# A nanobody against a Kaiserbacteria toxin-antitoxin repressor

An arginine stands in a loop of the target, next to a glutamate and close to a patch of β-strands that displays a phenylalanine, a histidine and a leucine. It offers a binder both a positive charge and a flat surface to lie against. The target is the cytotoxic translational repressor of a toxin-antitoxin stability system from Candidatus Kaiserbacteria, possibly just one domain of it, and the binder is a 125-residue nanobody. All structures and binding outcomes here are computed predictions, not measurements.

Target sequence: MEWTFFFSQQAEKFLAHRHLPDTFAIEPVRRAIQKLMGEVVAVDLRKTSGKWVNCYRVRTGKVRVIFSINFERYHVLIEVVDNRGSVYR

Starting nanobody: QVQLVESGGGVVQPGRSLRLSCAASGSISNIIDMGWYRQAPGKQRELVASIVIINGNTNYADSVKGRFTISRDNSKNTMYLQMNSLKPEDTAVYYCYAEKLDDGGGYFNSAYDYWGQGTQVTVSS

This is the structural model for those sequences.
């Protein structure tokens, strides 16, 4: 199945400011989707809470991605792309 | 606010065709996909077909692949479901939907589904 990825303004601004392609966020999220579907994949994936309830967070290197998934319609909403240890406390 | 109005339902014999229409109006910016669900009596509502607005990618339920085609016309506000080779198991109320993202504050926060009132499709001999 083909997944469609939608990026929030925050996520787009982060990627543009760092001159990073969309794949920078999409690659770790694809790995997270594989793990959520039952594959054995090494990925740092957690459910989020508070403001980001019903979202997931994936970490890779110095970067984290917060996103939500619609498994019925095959789309992902990428909410946050930032550096690990940023001001999201 | 999005308003959706379905039309084109009816009673037909097995093997025949129908074309459903869904006209969208109102605040249609940030709609990310549109499509059709159906619900037969005593059953859960199920996705029939969807189309992603930005790239035109389509998805179909396995039970309708090869028989149903979802499309949009060039005017952008009307979506169609062409339903060929209809079977009795296609009998249901068909609902048009639109999914709209709330893009306030630079984050989506939530997605909202908007629904039409439904149009009855009955396939019987």
């Amino acid at each position: 199945m083909e997944w469609t990825f939608f990026f929030s303004q925050q996520a787009e601004k982060f990627l543009a400011h760092r001159h990073l392609p969309d794949t920078f966020a999409i690659e770790p999220v694809r790995r997270a989707i594989q793990k959520l579907m039952g594959e054995v994949v090494a990925v740092d994936l957690r459910k989020t809470s508070g403001k980001w309830v019903n979202c997931y967070r994936v970490r890779t290197g110095k970067v984290r991605v917060i996103f939500s998934i619609n498994f019925e319609r095959y789309h992902v909403l990428i909410e946050v792309v930032d550096n690990r240890g940023s001001v999201y406390r | 606010q999005v308003q959706l109005v379905e039309s084109g339902g009816g009673v037909v014999q097995p093997g025949r065709s129908l074309r459903l229409s869904c006209a969208a109006s109102g605040s249609i910016s940030n709609i990310i996909d549109m499509g059709w669900y159906r619900q037969a009596p005593g059953k859960q509502r199920e996705l029939v077909a969807s189309i992603v607005i930005i790239n035109g990618n389509t998805n179909y339920a396995d039970s309708v692949k090869g028989r149903f085609t979802i499309s949009r016309d060039n005017s952008k506000n009307t979506m169609y479901l062409q339903m060929n080779s209809l079977k009795p198991e296609d009998t249901a109320v068909y609902y048009c939907y639109a999914e709209k993202l709330d893009d306030g504050g630079g984050y989506f926060n939530s997605a909202y589904d908007y629904w039409g009132q439904g149009t009855q499709v009955t396939v019987s001999s």

Numbering is sequential along each chain, with no antibody scheme applied. The target's arginine is R73, and it starts out surrounded by the binder's Y37, Y97, E99 and D113. The binder's I32, L101 and F108 cover the strand patch around target F6, while the middle of CDR3 reaches target Q9, Q10 and E79. Every swap is made in the binder, on the best design so far.

## CDR3 and the surroundings of R73

The mutant G106->H, in CDR3, ranks level with the starting design. The glycine's backbone hydrogen-bonds to the backbones of target Q9 and Q10, and histidine keeps only the link to Q10. Main-chain contacts need no particular side chain, which may be why a much larger residue is tolerated.

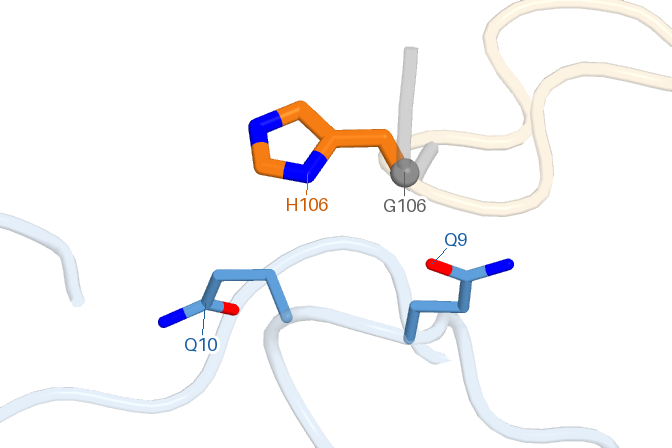
G106->H beside target Q9 and Q10, with the old side chain in gray, the new one in orange and target residues in blue. The close-ups each come from a single predicted structure, whose polar contacts are dashed; the text goes by what most predictions agree on, which may be fewer bonds.

Y97->F, at the base of CDR3, also leaves the prediction about where it was. Both rings rest against target R73, so the tyrosine hydroxyl appears dispensable. Elsewhere, binder N55 gains a hydrogen bond to target T4, and binder N59 gains one to the R73 backbone, with no net benefit.

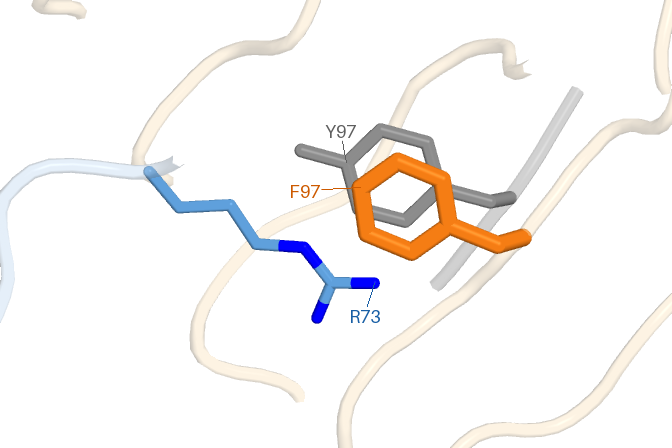
Y97->F next to target R73.

D33->Y, in CDR1, is strongly disfavored by the calculation. The aspartate only grazes target R73 and H75, yet with tyrosine there the complex cannot be placed reliably. A likely reading is that the space is too tight for a large ring. A residue can contribute little and still have strict limits on its size.

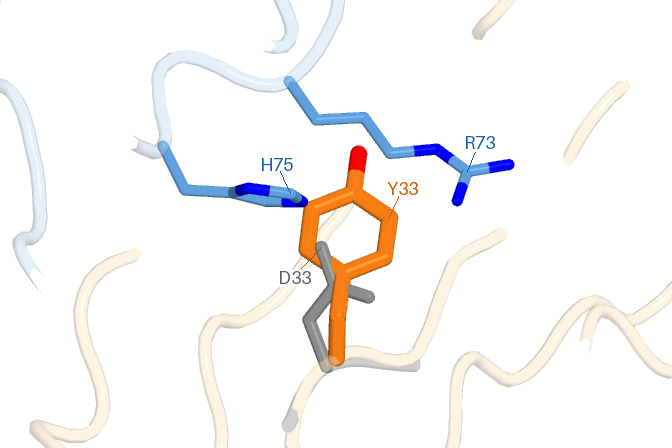
D33->Y laid onto the earlier design's pose, with target R73 and H75.

With Y97->H, the ranking hardly moves. The smaller ring makes only light contact with target R73, and binder Y37 stops lying against that arginine too. Meanwhile binder D33 forms a salt bridge to R73, binder S50 settles against it, and binder N55 hydrogen-bonds to target T4. These gains may offset the losses.

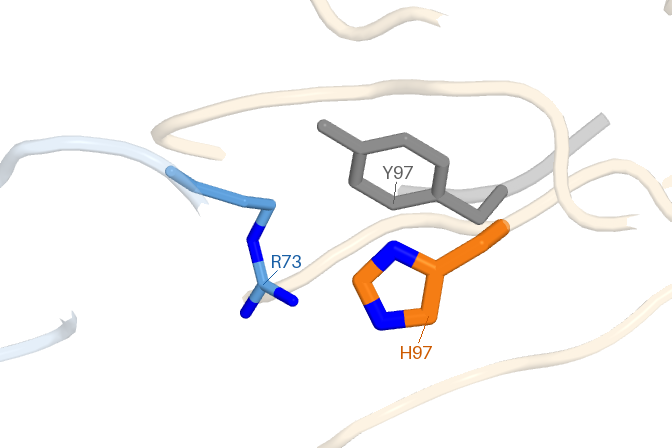
Y97->H next to target R73.

The CDR3 mutant E99->W comes out behind in the prediction. Glutamate makes a salt bridge with target R73 and a hydrogen bond to H75. Tryptophan gives up both and leans on target F6, H75 and L77, while binder D33 gains contact with H75. The added nonpolar surface apparently does not repay the loss of a well-placed charge pair and hydrogen bond. The starting design remains the best design so far.

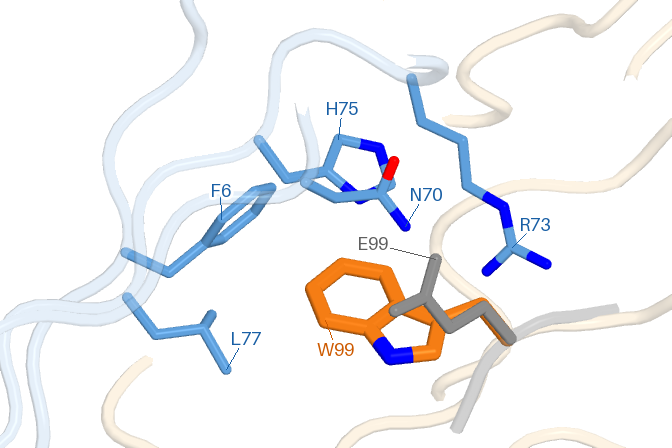
E99->W among target F6, N70, R73, H75 and L77.

## The strand face and its borders

V52->I, in CDR2, ranks better and becomes the best design so far. Valine only just reaches target T4 and F6, whereas isoleucine, larger by one carbon, fits against T4 and H75. Binder D33 also gains a salt bridge to target R73, and binder N55 a hydrogen bond to T4. Both of those bonds have already appeared in mutants that brought no gain, so the filling of a small gap is the more plausible cause.

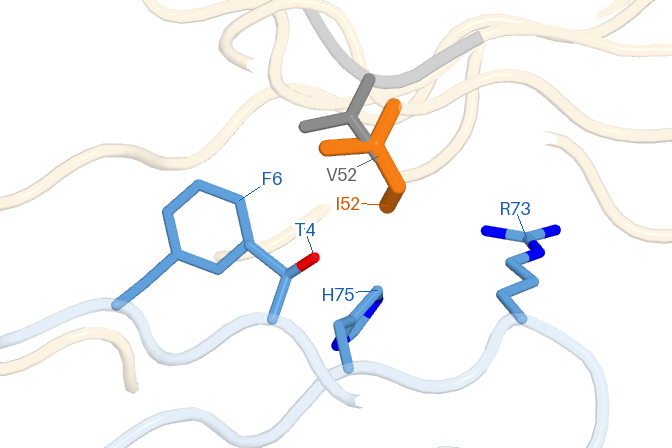
V52->I with target T4, F6, R73 and H75.

Made on this new background, Y97->F is neither favored nor disfavored. Here the tyrosine both lies against target R73 and hydrogen-bonds to it, and phenylalanine keeps only the first of these contacts. Even when the hydroxyl has a partner, then, it seems to add little. Y97 stays.

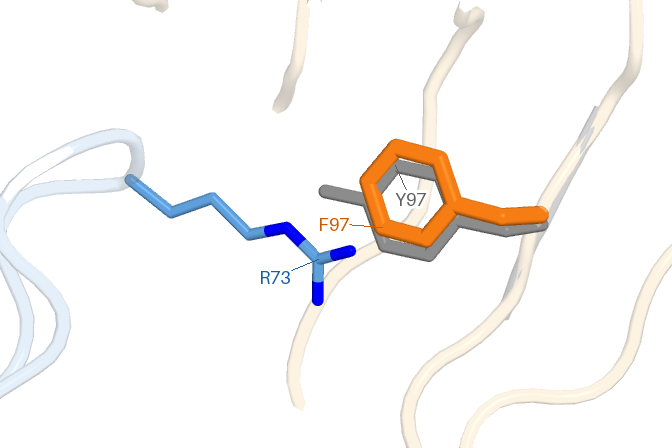
Y97->F on the I52 background, beside target R73.

I32->Q, in CDR1, falls far behind in the prediction. Isoleucine sits on target F6 and H75, and with glutamine no dependable binding arrangement emerges. An amide is costly to take out of water unless it finds hydrogen-bond partners, so it is probably a poor substitute for a branched hydrocarbon on these rings.

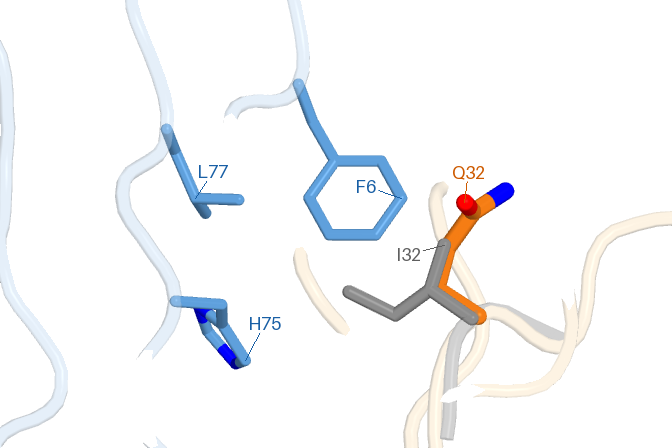
I32->Q laid onto the earlier design's pose, with target F6, H75 and L77.

The calculation is indifferent to N109->S in CDR3. In the best design so far, the asparagine has only a glancing contact with target E79, and serine does no more. One small polar side chain seems as good as the other here, and the swap is not kept.

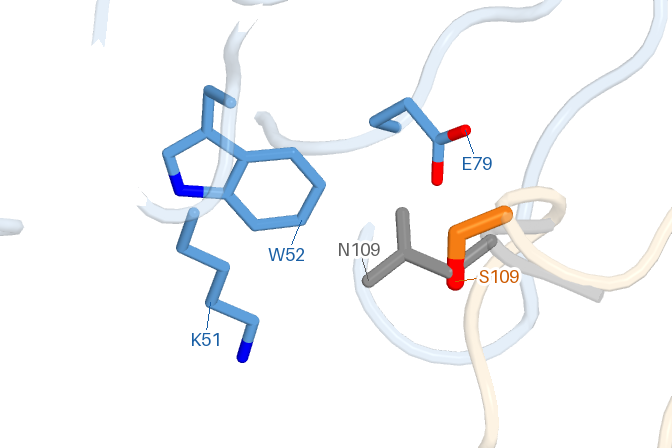
N109->S near target K51, W52 and E79.

I54->W, in CDR2, ranks much worse. Isoleucine lies against target T4 and F6, but tryptophan, for all its size, holds no consistent contact with the target. The losses spread: binder I32 leaves target H75, binder L47 leaves target E72, and the salt bridge from binder D33 to target R73 breaks. This pattern suggests that the bulky ring does not fit and disturbs the seating of the whole nanobody.

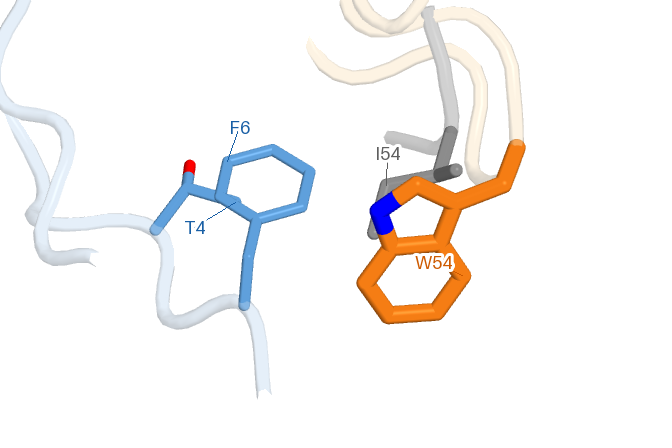
I54->W with target T4 and F6.

## The pocket that holds R73

Y97->Q is heavily disfavored by the calculation. Glutamine preserves the hydrogen bond to target R73 but not the close fit against it. Binder D113 loses its salt bridge to R73 and binder I52 loses target H75, although binder D33 gains some contact with the arginine.

Compare the residues tried at 97. Tyrosine, phenylalanine and histidine are all acceptable, while glutamine is not. The likely requirement is a flat aromatic ring, which can face an arginine and may also support the neighboring binder side chains.

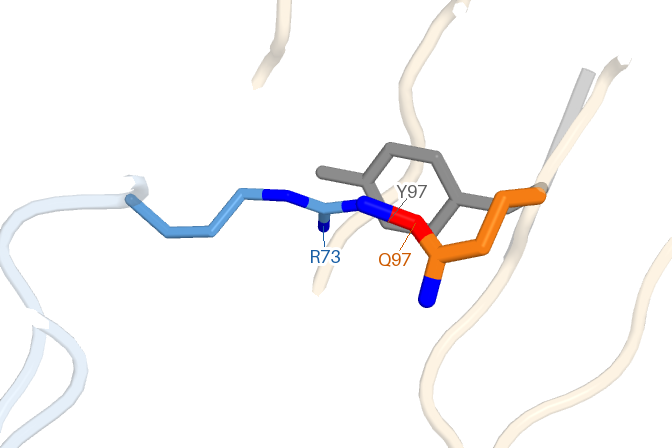
Y97->Q next to target R73.

D33->S comes out ahead in the prediction and is carried forward alongside I52. The aspartate's salt bridge to target R73 disappears, and serine scarcely reaches the arginine, but binder E99 now fits against R73. Since E99 and D113 already supply negative charge, another carboxylate may bring more repulsion and desolvation cost than benefit. Taken with the tyrosine result, this points to a small, neutral side chain at 33.

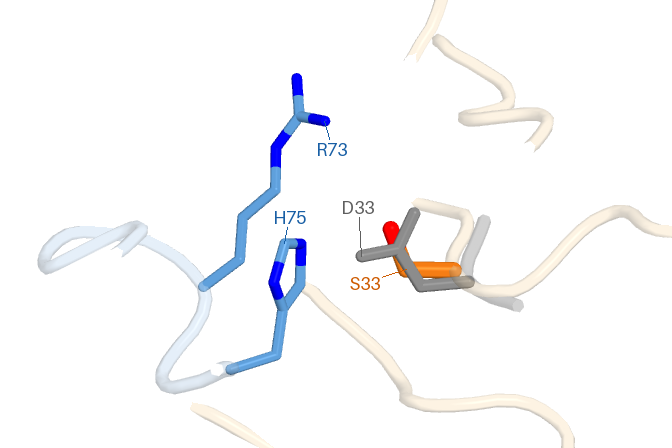
D33->S with target R73 and H75.

## Around F6 and E79

I54->S ranks about the same as the best design so far, which keeps its isoleucine. Serine retains only faint contact with target T4 and F6. That the snug fit can be given up so cheaply suggests that 54 is a peripheral position, where excess bulk matters more than lost contact.

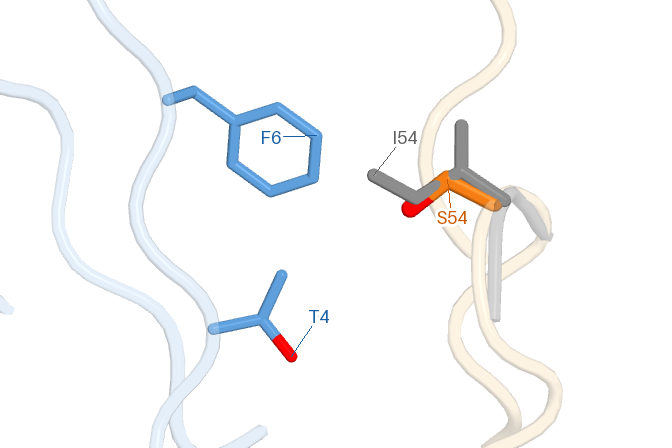
I54->S with target T4 and F6.

The mutant I32->K ranks far worse. The isoleucine's contacts with target F6 and H75 give way to a complex with no trustworthy predicted orientation. Lysine has a long hydrocarbon stem, but it ends in a charge that would be hard to bury on these rings. Both polar replacements at 32 behave alike, which supports a need for a nonpolar side chain.

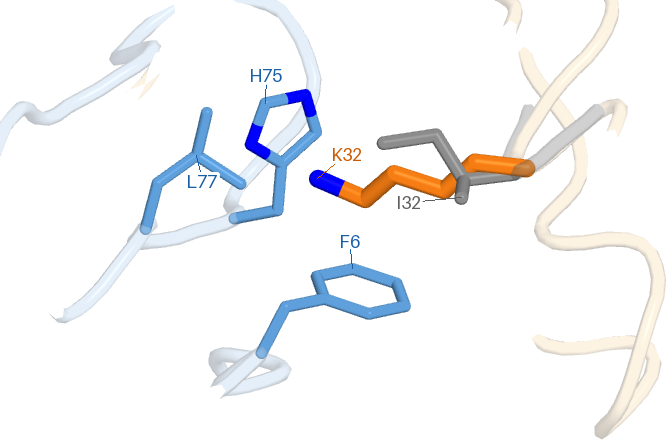
I32->K laid onto the earlier design's pose, with target F6, H75 and L77.

S110->G, in CDR3, is favored by the calculation and joins I52 and S33 in the best design so far. Serine merely brushes target E79, whereas glycine hydrogen-bonds to it through the backbone. Along the same loop, binder L101 gains contact with target F6, and the backbone of binder D103 hydrogen-bonds to target Q9. Glycine allows main-chain angles that other residues resist, so it may let CDR3 settle closer to the target.

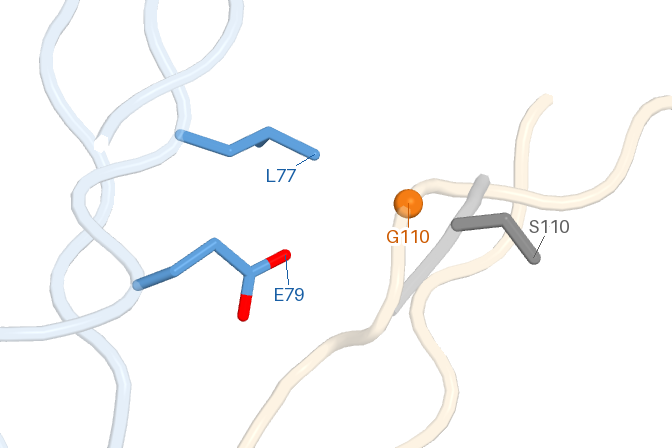
S110->G near target L77 and E79.

## CDR2 at the edge of the site

I52->V, which restores the original residue, comes out far behind in the prediction. Valine still meets target T4 but no longer H75. Binder I32 also loses H75, binder I54 loses T4, and binder L47 loses target E72. Position 52 has now been changed in both directions, on different backgrounds, and isoleucine is preferred each time. Its extra carbon seems to steady contacts well beyond its own.

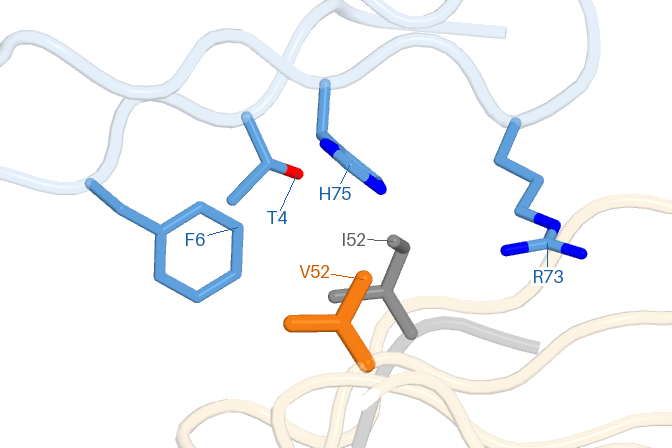
I52->V with target T4, F6, R73 and H75.

I54->L makes no appreciable difference to the ranking. Leucine, the same size as isoleucine but branched farther out, keeps the contact with target F6 and drops the one with T4. This fits a position that accepts small and medium side chains, though not tryptophan. I54 is retained.

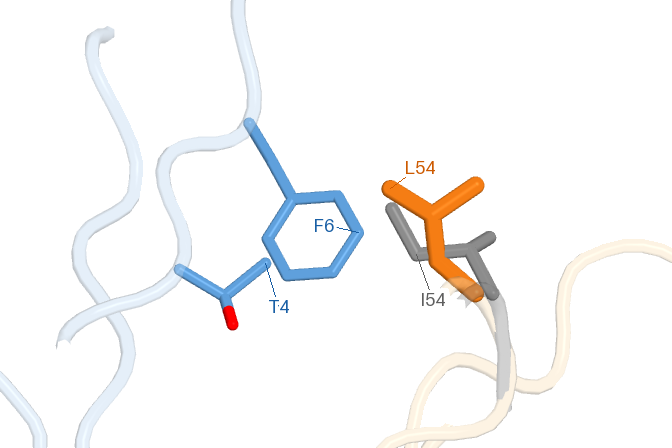
I54->L with target T4 and F6.

I53->T finishes even with the best design so far and is not adopted. Neither residue has a lasting contact with the target, so the interface has little to respond to. Sitting between two contact residues in the sequence does not make a side chain part of the site.

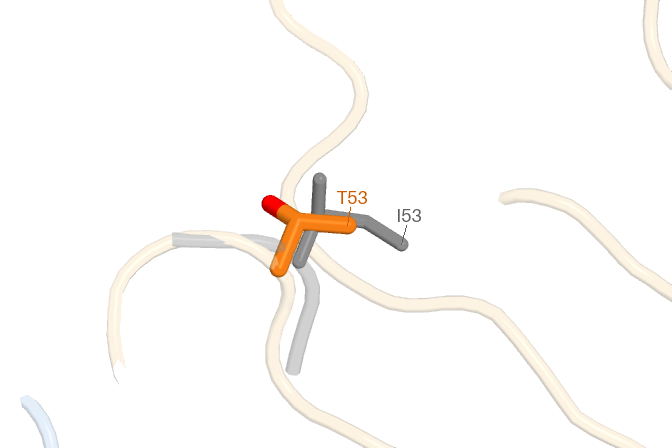
I53->T, with no target residue close enough to be drawn.

## What the target wants from a binder

The best design overall carries D33->S/V52->I/S110->G. It ranks far better than the starting nanobody, and its interface is predicted with confidence.

Final nanobody: QVQLVESGGGVVQPGRSLRLSCAASGSISNIISMGWYRQAPGKQRELVASIIIINGNTNYADSVKGRFTISRDNSKNTMYLQMNSLKPEDTAVYYCYAEKLDDGGGYFNGAYDYWGQGTQVTVSS

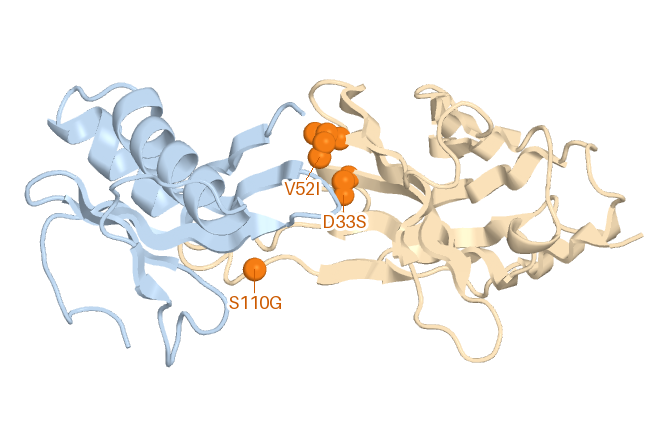
The whole final complex, with the target in pale blue, the binder in pale orange and the side chains that differ from the start as orange spheres.

Around target R73, the predictions favor an aromatic ring at binder position 97 and a glutamate at 99, which also hydrogen-bonds to target H75. Binder Y37 and D113 complete this pocket, although neither was varied. Position 33 does best with small, neutral serine, even at the price of a salt bridge.

On the strand face formed by target T4, F6, H75 and L77, the predictions favor nonpolar side chains of the right size, with isoleucine at binder positions 32 and 52. Binder L101 and F108 extend that cover, and Y107 reaches target Q10, W52 and V80, but their importance is untested. Near target Q9, Q10 and E79, CDR3 makes its hydrogen bonds through the backbone, and glycine is preferred to serine at 110. Binder positions 53, 106 and 109 tolerate the swaps tried, and 54 accepts serine or leucine.

The calculation argues against polar or charged residues at 32, large rings at 33 or 54, shortening the side chain at 52, replacing the ring at 97 with an amide, and trading the charge at 99 for hydrophobic bulk.